A tyrosine on one of the target's helices dominates this site, with all three CDR loops of the starting nanobody gathered around it. The target is a RelE/ParE family toxin from a type II toxin-antitoxin system of Macrococcus bohemicus.

Target sequence: MLYRITYSELAKQEIENIFNYIVYDLKNVKAAIDLRNNINRKFKSLKQFPYAYPIYKTQKDLEEEYRILVVNNYLLFYIVDDANKKISIERVIYRRKKLD

Starting nanobody: QVQLVESGGGLVQAGGTLKLSCAASGSLSRLVTVAWYRQAPGKQRELVASITIKGDTNYADSVKGRFTISKDNAENTLYLRMNSLKPEDTAVYYCKAKRAGFLGDYDYWGQGTQVTVSS

Here is the predicted structure of the unmutated complex.
């Protein structure tokens, strides 16, 4: 069973902004393409095994159970909607420190 | 959206020179690659020359030393200077641009300009 991947509007903006920064501001097309390929490779596995990655542990009271997929220095926060066989990417955040 | 319009094609005798232009409606600085392709009758479209966002150029072996690709970001125009033209260079020449995005790449094509090289 393959789950569908969707993006929140915020996650769409975040991931496009990251990609555009690498391509157009840093002029490093190879790094941007490598990041896209790495994320897509992880998404291929995630669509088969949506619970493969750890639950995001936080002291905040969250309404949803977020999971974290780490790719390079980026954290992709996602939620699994099992009833609709859907994975929703909610945030894409650059990580400079390992203390999150 | 990017619109591309080629000009400068025509009929020229072998050994002659032509300069093709491709005017872009959008900024060339937002494109990861701009290129010239050509398609001769009965053949598949082939890459002639390209320039990347970093300015790196690439040429098909059949045109190396004869053709020069360049761009003018201020004028949003891509050029192809073609020297020592041969009848084998006869084709419709197309301008192509690529914009890269995380959720998808976009390719933009012009409608083409005919180059005919008489023997």
């Amino acid at each position: 069973m393959l789950y569908r991947i969707t993006y929140s509007e915020l996650a769409k903006q975040e991931i496009e902004n990251i990609f555009n920064y690498i391509v157009y501001d840093l002029k490093n097309v190879k790094a941007a393409i490598d990041l896209r390929n790495n994320i897509n490779r992880k998404f291929k596995s995630l669509k088969q095994f949506p619970y493969a990655y750890p639950i995001y542990k936080t002291q905040k009271d969250l309404e949803e159970e977020y999971r974290i997929l780490v790719v390079n220095n980026y954290l992709l926060f996602y939620i699994v909607d099992d009833a609709n066989k859907k994975i929703s990417i909610e945030r894409v955040i650059y990580r400079r420190k390992k203390l999150d | 959206q990017v619109q591309l319009v080629e000009s400068g094609g025509g009929l020229v005798q072998a050994g002659g020179t032509l300069k093709l232009s491709c005017a872009a409606s959008g900024s060339l600085s937002r494109l990861v690659t701009v290129a010239w392709y050509r398609q001769a009758p009965g053949k598949q479209r082939e890459l002639v020359a390209s320039i990347t966002i970093k300015g790196d150029t690439n040429y098909a072996d059949s045109v190396k030393g004869r053709f020069t690709i360049s761009k003018d970001n201020a004028e949003n125009t891509l050029y192809l200077r073609m020297n020592s033209l041969k009848p084998e260079d006869t084709a419709v020449y197309y301008c192509k641009a690529k914009r890269a995005g995380f959720l998808g790449d976009y390719d933009y094509w012009g409608q083409g300009t005919q180059v005919t090289v008489s023997s």

All structures here, and the effect of every mutation, are computed rather than measured.

In the starting model, that tyrosine, target Y24, meets binder R30 and V32 of CDR1, I53 of CDR2 and the backbone of A100 in CDR3. Further along CDR3, F102 and L103 lie against the target's helical surface, and D105 pairs with target R36.

## Design 1: L103F

L103F in CDR3 gives a better predicted binder than the start and becomes the current lead. The leucine touches target Y7, K12 and E16. The phenylalanine keeps these neighbours and also reaches I15, though its backbone no longer hydrogen-bonds to E16. The broader ring probably covers this patch more fully.

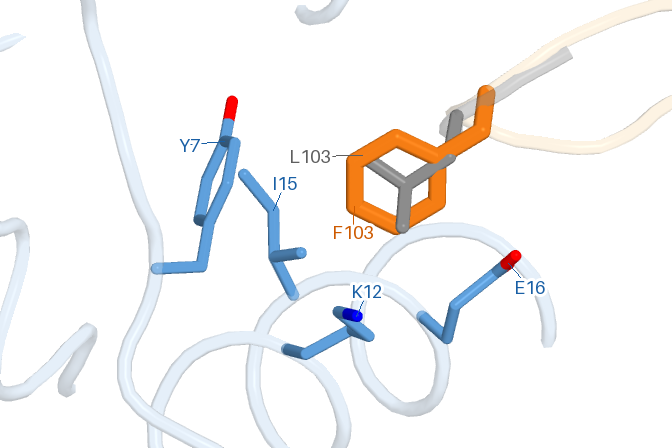
L103F beside target Y7, K12, I15 and E16, with the old side chain gray, the new one orange and target residues blue. Each close-up shows one of several predicted models, with close polar atoms joined by dashes; the discussion ignores those that don't recur across predictions.

## Design 2: F102L

With F102L, the nanobody is a far poorer predicted binder, so F102 stays. Its ring nestles among target I15, F19, R36 and I39. Leucine may be too small to fill that space, but the mutant cannot be placed reliably, leaving its contacts unknown.

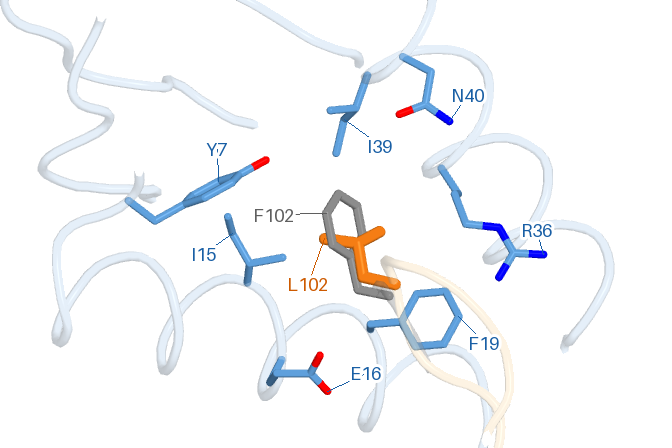
F102L with target Y7, I15, E16, F19, R36, I39 and N40.

## Design 3: A100L

A100L in CDR3 makes a far better predicted binder and is carried forward. Like alanine, leucine touches target F19 and hydrogen-bonds through its backbone to Y24, but it also extends to I33. Burying more hydrophobic surface is the likely benefit.

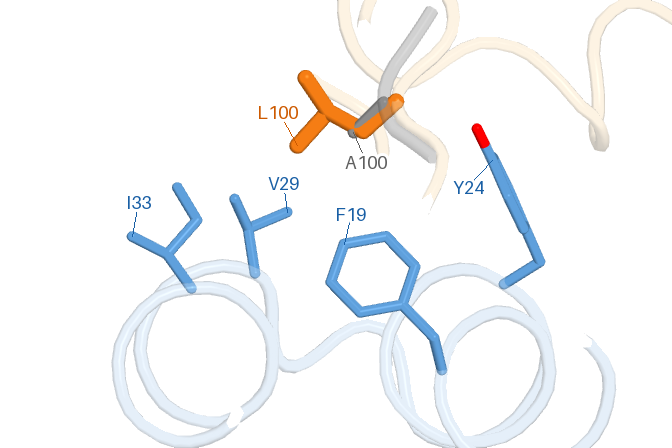
A100L among target F19, Y24, V29 and I33.

## Design 4: D105E

D105E in CDR3 leaves predicted binding about the same and is not kept. The longer acid preserves the salt bridge to target R36. Binder F102 also gains a backbone hydrogen bond to target E16, without evident benefit.

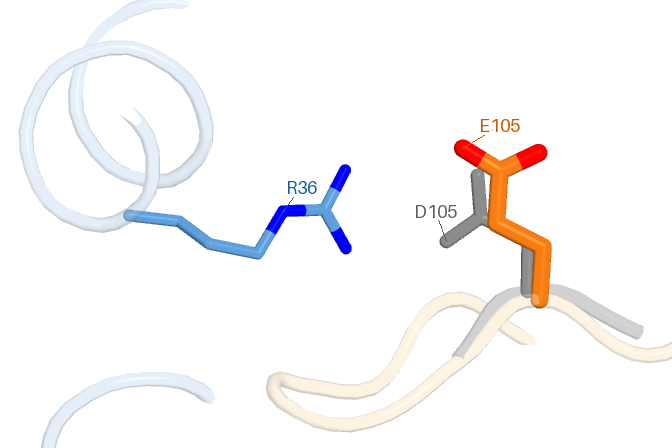
D105E next to target R36.

## Design 5: R99W

The R99W design is a comparable predicted binder to the current lead, which stands. At this CDR3 position, arginine only grazes target Y24, whereas tryptophan rests against it. The added aromatic contact brings no net gain.

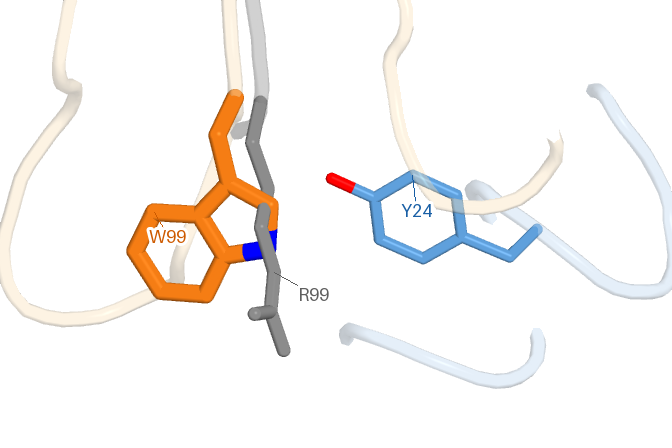
R99W beside target Y24.

## Design 6: R99D

R99D yields a far poorer predicted binder and is dropped. Aspartate hydrogen-bonds to target Y24, which arginine hardly reaches, so the contacts do not explain the loss. Shortening the side chain and reversing its charge might disturb the loop.

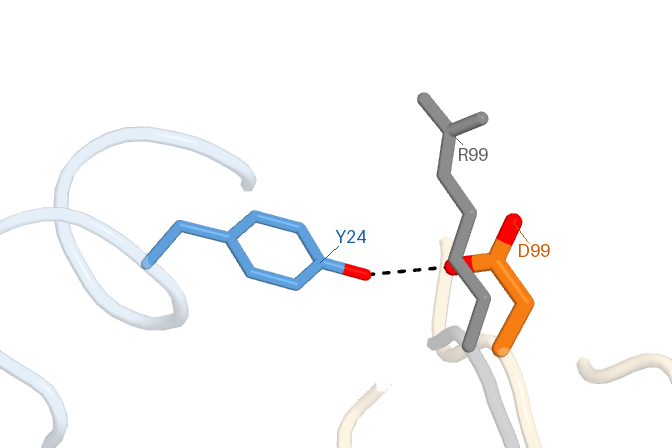
R99D near target Y24.

## Design 7: L31F

L31F in CDR1 produces a better predicted binder and joins L103F and A100L in the current lead. Both side chains merely brush target Y24, so direct contact does not account for the gain. The ring may help settle the binder's own loops.

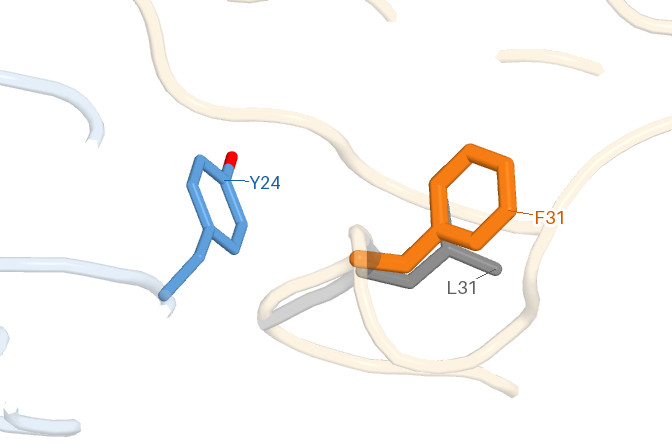
L31F alongside target Y24.

## Design 8: D105S

After D105S, predicted binding is essentially unchanged, and the current lead keeps its aspartate. Serine gives up the salt bridge to target R36 and finds no lasting partner. Meanwhile binder R99 settles against target Y24, and the F102 backbone bonds to target E16. Either these compensate or the bridge contributes little.

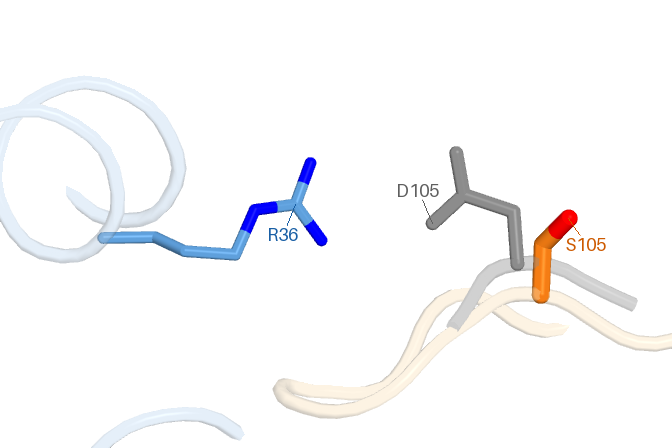
D105S with target R36.

## Design 9: R30S

The CDR1 mutation R30S makes a poorer predicted binder and is set aside. Arginine lies along target Y24 and forms a salt bridge with D25, while the short, neutral serine only skims Y24. Those losses probably outweigh the closer contact that binder R99 now makes with the tyrosine.

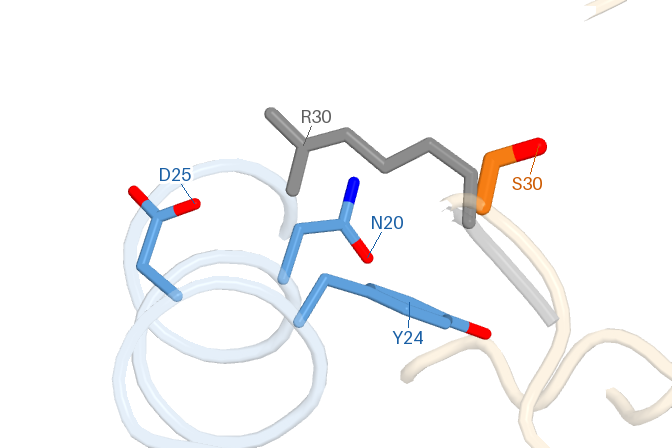
R30S facing target N20, Y24 and D25.

## Design 10: D105E

Repeated with F31 in place, D105E is again an equivalent predicted binder and is not adopted. This time the salt bridge to target R36 fades to a glancing contact, which suggests that it is dispensable.

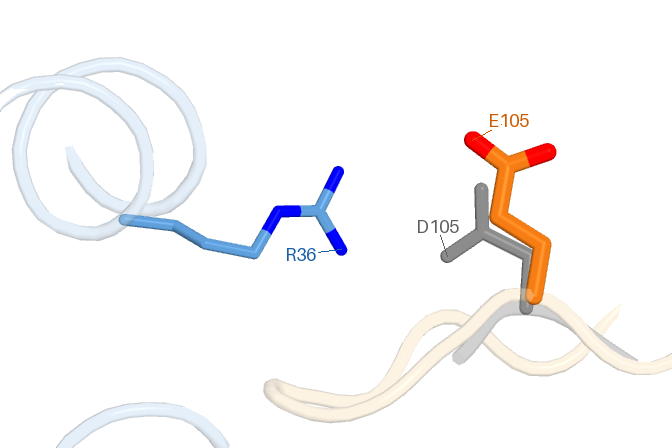
D105E opposite target R36.

## Design 11: V32T

V32T in CDR1 is neither a better nor a poorer predicted binder, so valine remains. Valine contacts target Y24, and threonine contacts both Y24 and V29. Their similar branched shapes may be why the hydroxyl is tolerated.

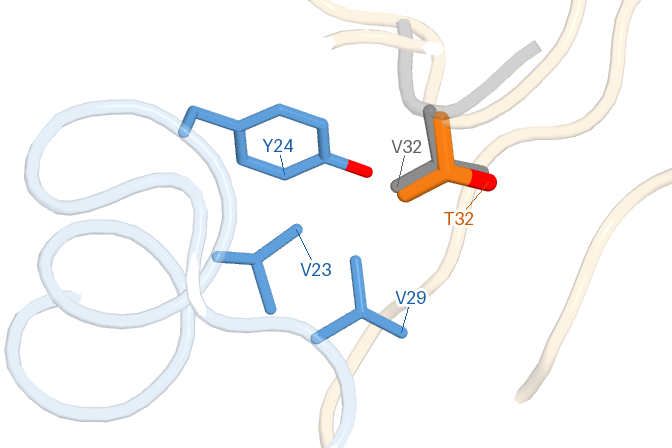
V32T with target V23, Y24 and V29.

## Design 12: D105N

As a predicted binder, D105N is level with the current lead and does not replace it. The neutral amide exchanges the salt bridge to target R36 for a hydrogen bond, so negative charge appears unnecessary here.

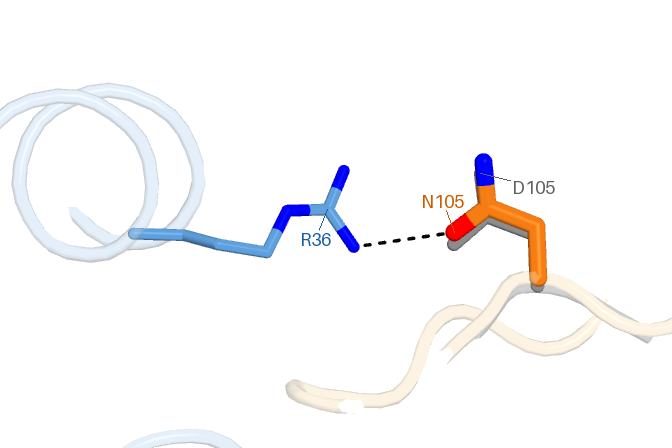
D105N beside target R36.

## Design 13: F102Y

F102Y makes no appreciable difference to predicted binding and is not retained. Tyrosine keeps the ring's contacts with target I15, F19, R36 and I39 and adds a hydrogen bond to Y7. Taken with F102L, this suggests that the aromatic ring is what matters.

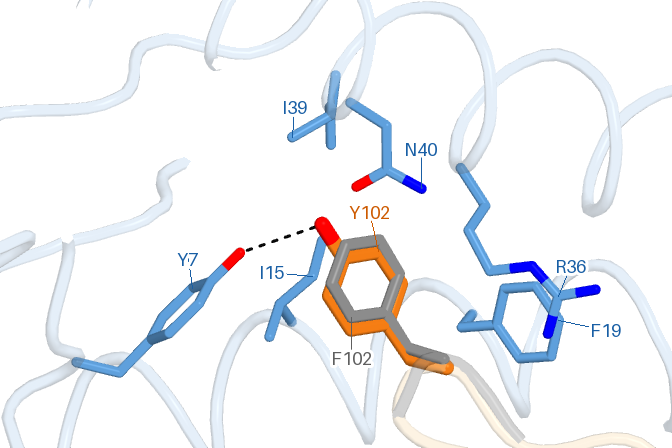
F102Y among target Y7, I15, F19, R36, I39 and N40.

## Design 14: R99L

R99L results in a far poorer predicted binder and is discarded. Leucine makes fuller contact with target Y24 than arginine does, but binder R30 loses its salt bridge to target D25. That indirect change may contribute, although R99D fares badly without it.

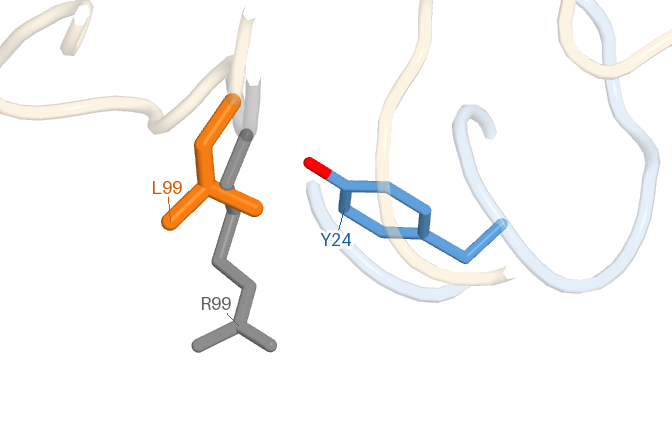
R99L next to target Y24.

## Design 15: G101S

With G101S in CDR3, the design is a similar predicted binder, and glycine stays. The backbone hydrogen bond to target R36 persists, while both the serine and the binder's F102 backbone gain hydrogen bonds to target E16. Such bonds may do little more than replace those with water.

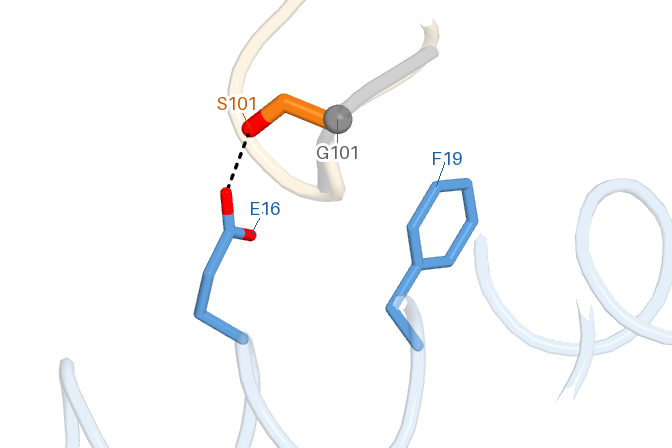
G101S near target E16 and F19.

## Design 16: R99V

R99V is a poorer predicted binder, and the current lead holds. Valine, like arginine, scarcely meets target Y24, so the contacts offer no explanation. Since tryptophan is tolerated while aspartate, leucine and valine are not, the loop may need a large side chain with a flat end here.

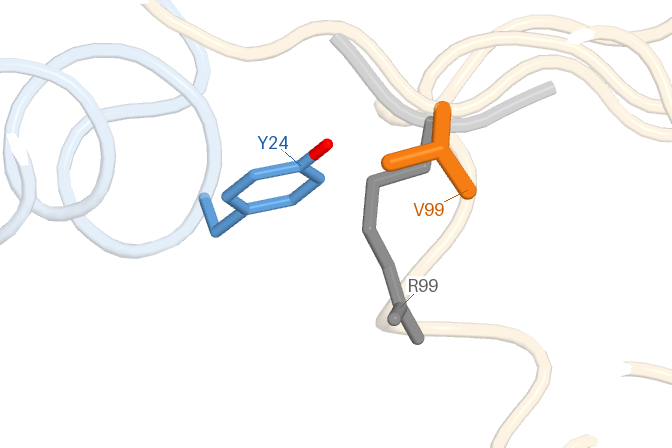
R99V with target Y24.

## The final design

The best overall is design 7, which carries L31F, A100L and L103F and is a far better predicted binder than the start.

Final sequence: QVQLVESGGGLVQAGGTLKLSCAASGSLSRFVTVAWYRQAPGKQRELVASITIKGDTNYADSVKGRFTISKDNAENTLYLRMNSLKPEDTAVYYCKAKRLGFFGDYDYWGQGTQVTVSS

Its interface is modelled with confidence. CDR3 covers the hydrophobic surface around target F19, CDR1 meets Y24 and D25, and binder I53 and K54 of CDR2 lean on target K27.

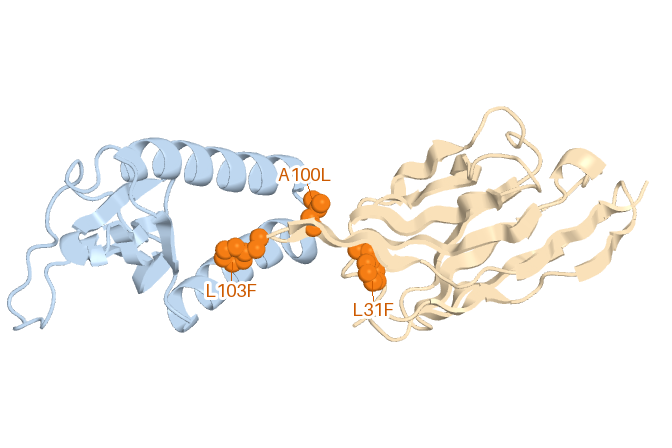
The final complex, with the target pale blue, the binder pale orange and the L31F, A100L and L103F side chains as orange spheres.

## What this target wants

The predictions favor a bulky hydrophobic CDR3: leucine at binder position 100 to reach target F19 and I33, an aromatic ring at 102 among target I15, F19, R36 and I39, and phenylalanine at 103 to span target Y7 and I15. In CDR1 they favor arginine at 30, against target Y24 and D25, and phenylalanine at 31, despite its minimal contact.

Binder position 105 accepts acidic or neutral polar side chains, and extra hydrogen bonds from 101 or 102 bring no predicted gain. The changes to avoid are leucine at 102, serine at 30, and aspartate, leucine or valine at 99, where arginine or tryptophan is preferred.